Editing an antibody Fv against an archaeal DUF1805 domain-containing protein

Target, the DUF1805 domain-containing protein: MIQIENLSVEGEIYTGIKIDTKPAPIVLITGKKGFLMCGYLNMEAADKTGASAVSISGVNTFDDLLNKDVVKISAKARESGVKEGMKGREALRFL

Starting Fv, numbered sequentially along each chain: VH: QVQLVESGGGLVQPGGSLRLSCAASGFTLSDSATSWVRQAPGKGLEWVSAISASSGRTYYADSVKGRFTISRDNSKNTLYLQMNSLRAEDTAVYYCARLDDRRIKDNGFAVWGQGTLVTVSS VL: QSALTQPASVSGSPGQSITISCTGTSSDIGGYNFVSWYQQHPGKAPKLMIYGVSKRPSGVSNRFSGSKSGNTASLTISGLQAGDEADYYCSSAVGANAARVFGTGTKVEIK

This is the structural model for those sequences.
Amino acid sequence: MIQIENLSVEGEIYTGIKIDTKPAPIVLITGKKGFLMCGYLNMEAADKTGASAVSISGVNTFDDLLNKDVVKISAKARESGVKEGMKGREALRFL
Amino acid sequence: QVQLVESGGGLVQPGGSLRLSCAASGFTLSDSATSWVRQAPGKGLEWVSAISASSGRTYYADSVKGRFTISRDNSKNTLYLQMNSLRAEDTAVYYCARLDDRRIKDNGFAVWGQGTLVTVSS
Amino acid sequence: QSALTQPASVSGSPGQSITISCTGTSSDIGGYNFVSWYQQHPGKAPKLMIYGVSKRPSGVSNRFSGSKSGNTASLTISGLQAGDEADYYCSSAVGANAARVFGTGTKVEIK
Repeated sequence: MIQIENLSVEGEIYTGIKIDTKPAPIVLITGKKGFLMCGYLNMEAADKTGASAVSISGVNTFDDLLNKDVVKISAKARESGVKEGMKGREALRFL
Repeated sequence: QVQLVESGGGLVQPGGSLRLSCAASGFTLSDSATSWVRQAPGKGLEWVSAISASSGRTYYADSVKGRFTISRDNSKNTLYLQMNSLRAEDTAVYYCARLDDRRIKDNGFAVWGQGTLVTVSS
Repeated sequence: QSALTQPASVSGSPGQSITISCTGTSSDIGGYNFVSWYQQHPGKAPKLMIYGVSKRPSGVSNRFSGSKSGNTASLTISGLQAGDEADYYCSSAVGANAARVFGTGTKVEIK
């Protein structure tokens, strides 16, 4: 199953995408110019393409992405102000 | 005991300025998106402006863009609306309203103040 | 950003059911489930009755129900009571930011 949903975060609307892959789903939320993604994100590829991206581990839902700590940060996302220890919802405003 | 209280309304001439305040109690203002919504006498509700939660991004209706500025003072837990270049059509009761940002798939304005009247008349 | 279209008034007798329509476009009602309804008595602030198209806040009677189909949302009030006499406004998200749009408002009259 593929879910595409509108999500209200801090009053702004983002697109969430969840794909029911095994053993864990692919889950991401798109920002204005970047994205917030589950641990399947290849950060080396994100850095190579200049993507503004962060990854969060151990997620199955959009709420998990928003409420858990950022684990990996692309170079572009770090330039925008994303830091380790931020919750996904806090990081999203820089993406 | 969540509450919003507007103040600063009054009579002002066209072209004048006025600053509205919205004091919040029982919650932290920067944890939610907050809007100004106005209602002209005998008319419907019109969304005017919003400020997002912690990011503080601001948005305006076309009718007020360039004339009104929404802001927030987190140390005072207070939302403001600076209104410049006022026109007769800005005459309305102005409400502040809180959006429940905890509800990512569905939400609405759950908390409203009682409103403050702004009259723009020569 | 045009207002969402509502009938100017709807009337009913005590105990009856009434339905208020709220029509927008694919850019608001049709595109989002951030649809809400507000009740406003004269001289009072609006009160949230329905959010997320069909959900009720705590303390709101189950006589109030919401739905949507395509670009039209509906509020139904069953078991109409004198205290339901008020103005009703729908609202929707519009676009990807924090902007919202309200409907033109409907006066509910008890006869």

All structures and binding outcomes here come from computation, not experiment.

1. Problem: Light-chain F34 rests against target N6, L7, S8 and I13, and light-chain A96 shares a backbone hydrogen bond with I13. With F34S and A96M, is the binder predicted to become less sticky? Solution: Yes, far less. No reliable pose emerges, perhaps because serine gives up the ring's broad contact, though either edit could be responsible. The starting design remains the template, the best design so far.

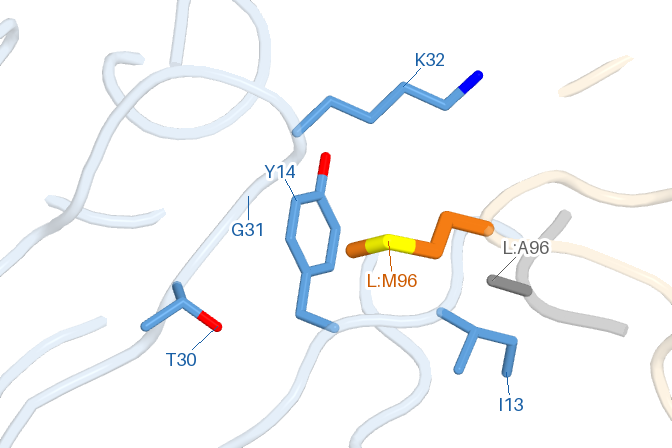
Light-chain A96M near target I13, Y14 and K32, with the old side chain gray, the new one orange and target residues blue. In every panel, a dashed line is a polar contact in that particular model; the text goes by what most predictions agree on, which may be fewer bonds.

2. Problem: Heavy-chain S54 hydrogen-bonds to target E10 and R93. Does S54G improve or worsen predicted binding? Solution: It improves it greatly and enters the template. Glycine only grazes those residues, and light-chain A96 loses its backbone bond, but heavy-chain S52 and D101 gain hydrogen bonds to target E12 and S8, respectively. A small, flexible residue probably lets the loop settle better.

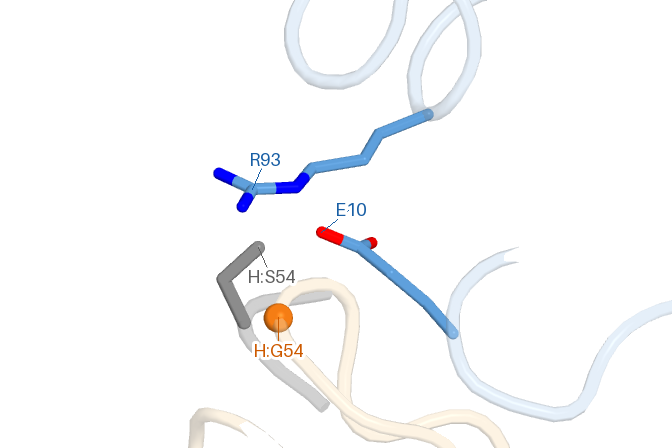
Heavy-chain S54G near target E10 and R93.

3. Problem: Heavy-chain N107 touches and hydrogen-bonds to target S8. Does N107R hurt predicted binding? Solution: Yes, badly. The arginine finds no lasting partner, and heavy-chain S55 loses contact with target R93. A long, charged side chain apparently fits poorly in these surroundings.

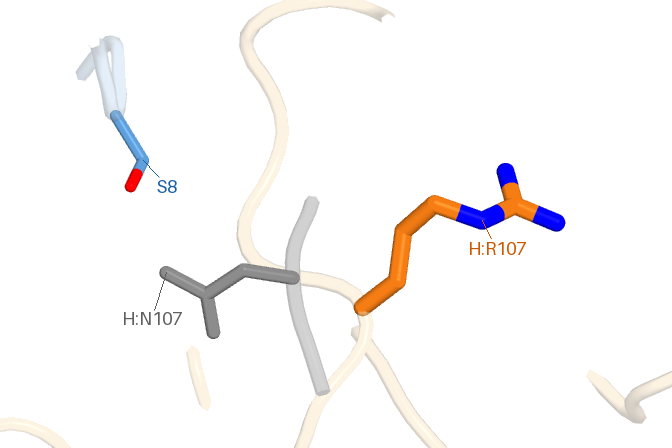
Heavy-chain N107R near target S8.

4. Problem: Heavy-chain S52 hydrogen-bonds to target E12, and heavy-chain D101 to target S8 and the backbone of E10 and G11. Is it true that S52G with D101Y is predicted to bind more poorly than the template? Solution: Yes, far more poorly. The binder cannot be placed with confidence. Glycine lacks serine's hydroxyl, and tyrosine probably cannot replace a compact carboxylate against the target loop.

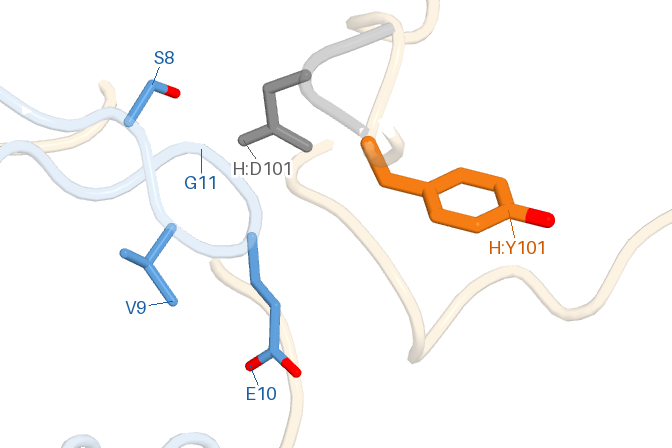
Heavy-chain D101Y near target S8 through G11.

5. Problem: Heavy-chain A53 shares a backbone bond with target E10, heavy-chain D101 holds the same loop, and light-chain A96 grazes target E12 and I13. With A53I, D101E and A96V, does the modelled binder become less sticky? Solution: Yes, much less, and its pose is uncertain. All three edits add bulk, so crowding is plausible even though glutamate preserves the charge.

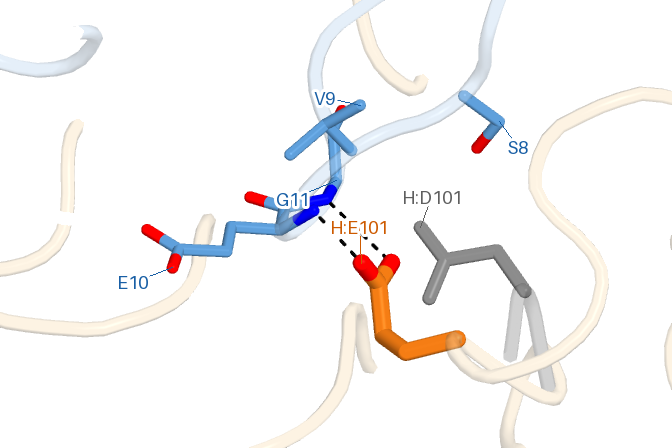
Heavy-chain D101E near target S8 through G11.

6. Problem: Heavy-chain G54 skims target E10 and R93, heavy-chain Y59 hydrogen-bonds to target E12, and heavy-chain L99 skims target S8 and G11. Do G54K, Y59E and L99R improve or worsen predicted binding? Solution: They worsen it sharply, leaving no dependable pose. The glutamate may repel target E12, and the long positive side chains may lack room.

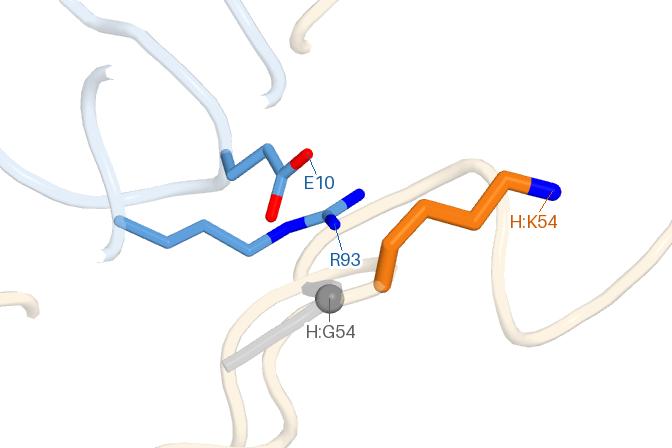
Heavy-chain G54K near target E10 and R93.

7. Problem: Heavy-chain A53 contacts target E10, heavy-chain K105 lies against target E5 and F62, and light-chain A96 grazes target E12 and I13. Do A53G, K105Y and A96N hurt predicted binding? Solution: No, they help, and all three enter the template. G53 keeps the backbone bond to E10, Y105 adds contact with target L7, and N96 makes a backbone hydrogen bond with target K32. Heavy-chain G54 also bonds to E10, and light-chain A98 meets target G11. Tyrosine plausibly suits the hydrophobic L7 and F62, but no edit can be credited alone.

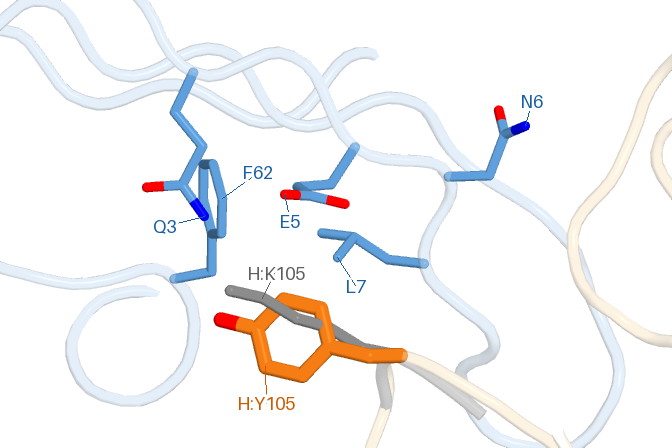
Heavy-chain K105Y near target E5, L7 and F62.

8. Problem: Heavy-chain N107 bonds to target S8, heavy-chain G108 has no stable target contact, and light-chain A98 touches target G11. Is it true that N107R, G108A and A98P weaken predicted binding? Solution: Yes, greatly. P98 still touches G11, but neither R107 nor A108 engages the target, and heavy-chain Y105 leaves target F62. Losing the S8 bond probably contributes, as in round 3.

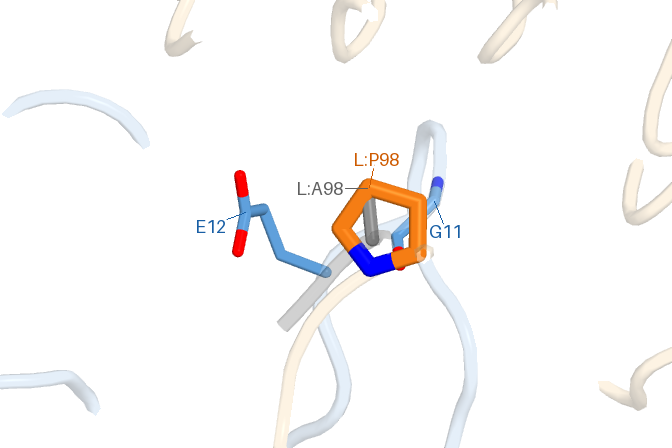
Light-chain A98P near target G11 and E12.

9. Problem: Light-chain F34 covers target N6, L7, S8 and I13. With F34R, is the binder expected to become less sticky? Solution: Yes, far less. Arginine hydrogen-bonds to S8 and the N6 backbone but abandons L7 and I13, while light-chain Y32 loses N6. New polar bonds seem a poor trade for covering this hydrophobic patch.

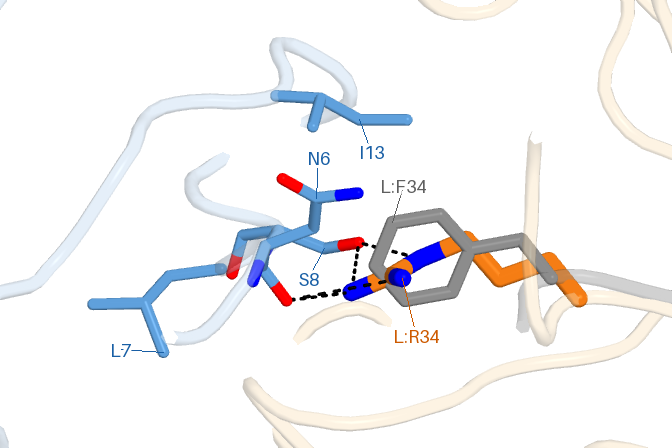
Light-chain F34R near target N6, L7, S8 and I13.

10. Problem: Heavy-chain S52 bonds to target E12, heavy-chain R57 touches target K32, and heavy-chain D101 grips target S8 through G11. Do S52M, R57P and D101R improve or worsen computed binding? Solution: They worsen it severely, and no trustworthy pose remains. Possible causes include the lost hydroxyl, proline's constraint on the backbone, and a long cation replacing a short hydrogen-bond acceptor.

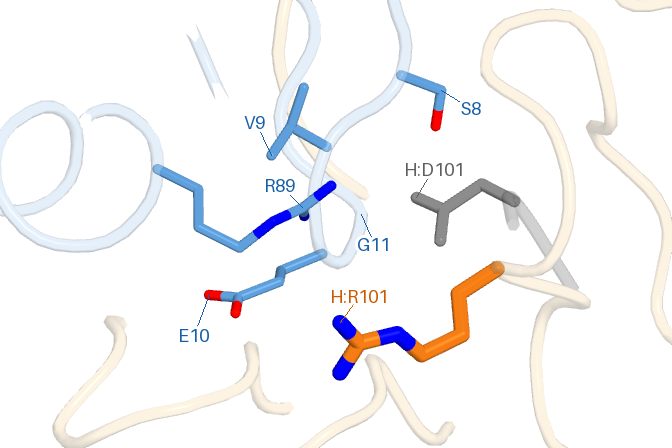
Heavy-chain D101R, overlaid on the template's pose, near target S8 through G11 and R89.

11. Problem: Heavy-chain N107 bonds to target S8, while light-chain R100 brushes target S8, G11 and I13. Does N107R with R100Q hurt predicted binding? Solution: No, it helps, and both edits enter the template. R107 hydrogen-bonds to S8 and the G11 backbone and lies against I13, while Q100 makes no lasting target contact. Light-chain N96 gains a backbone bond with I13, although heavy-chain Y105 leaves target F62. Rounds 3 and 8 retain light-chain R100, so replacing it probably relieves crowding or repulsion between two arginines. R100Q is not tested alone.

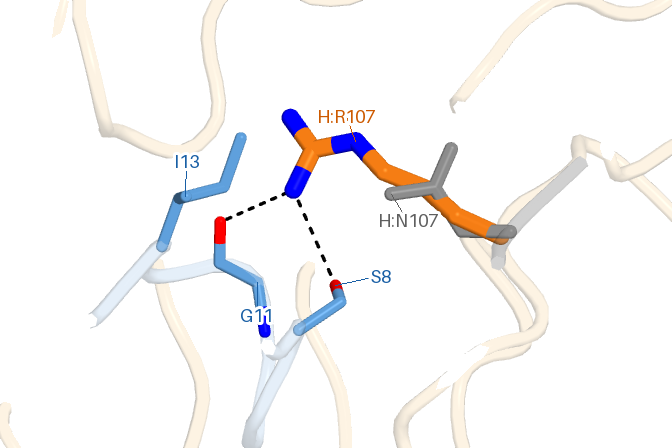
Heavy-chain N107R near target S8, G11 and I13.

12. Problem: Heavy-chain D101 now hydrogen-bonds to target S8 and the backbone of V9, E10 and G11. Is it true that D101F is predicted to bind more poorly than the template? Solution: Yes, it is. Phenylalanine finds no stable contact. Heavy-chain D100 picks up the E10 backbone, but heavy-chain D31 brings a like charge near E10. The likely cost is the carboxylate's hydrogen bonds, which the ring cannot reproduce.

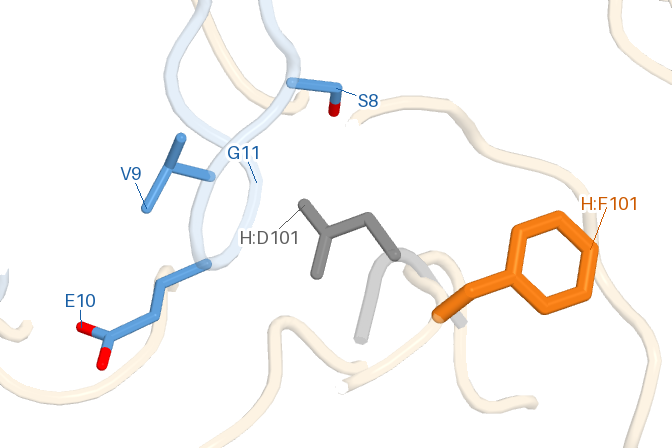
Heavy-chain D101F near target S8 through G11.

13. Problem: Heavy-chain S55 touches target R93, and light-chain A93 just reaches target I13. With S55K and A93I, does the modelled binder become less sticky? Solution: Yes, less sticky. K55 shifts to target F94 and I93 meets I13, while heavy-chain R107 loses I13 and heavy-chain G54 loses its bond to target E10. Heavy-chain D31 forms a salt bridge with R93 but also nears the negative E10. The larger side chains may displace better contacts.

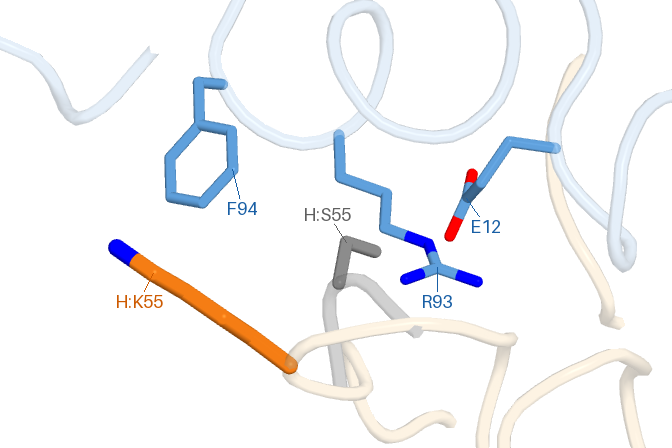
Heavy-chain S55K near target E12, R93 and F94.

14. Problem: Heavy-chain G54 makes a backbone hydrogen bond to target E10, and heavy-chain S55 touches target R93. Do G54E and S55A improve or worsen predicted binding? Solution: They worsen it. E54 keeps the bond and reaches R93, which A55 only skims. Heavy-chain R102 and Y105 gain hydrogen bonds, but heavy-chain S52 loses its bond to target E12, and heavy-chain I104 leaves target L7. These mixed changes give no clear explanation, though an acid beside E10 may be unfavorable.

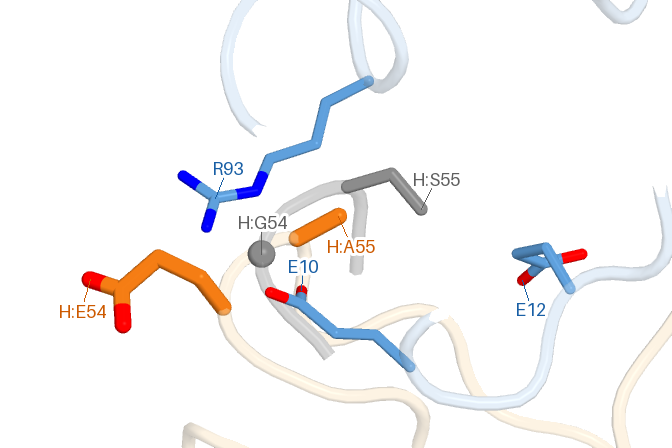
Heavy-chain G54E and S55A near target E10, E12 and R93.

15. Problem: Heavy-chain G54 bonds to target E10, heavy-chain D101 grips target S8 through G11, and light-chain F34 covers target N6, L7, S8 and I13. Do G54H, D101Q and F34L hurt predicted binding? Solution: Yes, badly. H54 adds hydrogen bonds to target E10 and R93, but Q101 disengages and L34 keeps only N6 and I13. Those losses probably outweigh the histidine's gains.

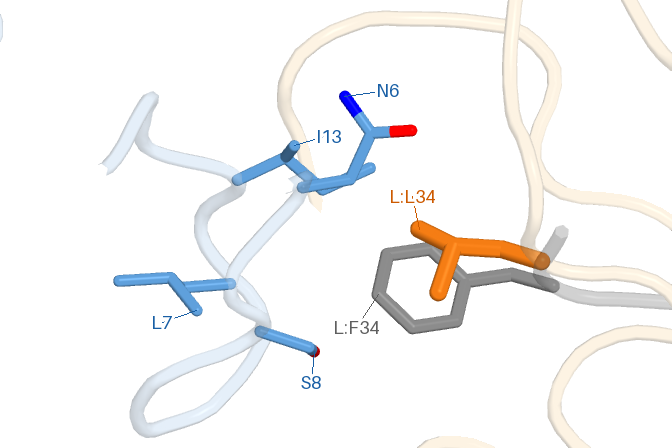
Light-chain F34L near target N6, L7, S8 and I13.

The best design is the template from round 11, carrying heavy-chain A53G, S54G, K105Y and N107R with light-chain A96N and R100Q. It is predicted to bind far better than the start, with a confidently modelled interface.

Final Fv: VH: QVQLVESGGGLVQPGGSLRLSCAASGFTLSDSATSWVRQAPGKGLEWVSAISGGSGRTYYADSVKGRFTISRDNSKNTLYLQMNSLRAEDTAVYYCARLDDRRIYDRGFAVWGQGTLVTVSS VL: QSALTQPASVSGSPGQSITISCTGTSSDIGGYNFVSWYQQHPGKAPKLMIYGVSKRPSGVSNRFSGSKSGNTASLTISGLQAGDEADYYCSSAVGNNAAQVFGTGTKVEIK

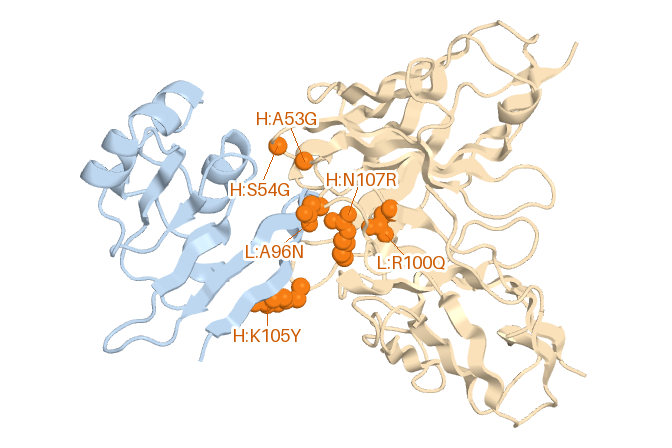
The final complex, with the target pale blue, the binder pale orange and side chains that differ from the start as orange spheres.

The predictions favor a binder that hydrogen-bonds to the target's S8 to E12 segment and covers the flanking L7 and I13. Heavy-chain D101 supplies a short carboxylate for the loop backbone, and heavy-chain S52 and Y59 offer hydroxyls to target E12. Beside target E10, glycine is favored at heavy-chain 54, with small neighbors at 53 and 55. Aromatic or hydrophobic side chains at light-chain Y32 and F34 and heavy-chain I104 and Y105 provide the cover. Arginine at heavy-chain 107 is favored only alongside light-chain R100Q.

The predictions argue against replacing heavy-chain D101 or light-chain F34 and, less directly, against adding bulk or charge at heavy-chain 52 to 55. New hydrogen bonds appear to be worth little here when they come at the expense of these core contacts.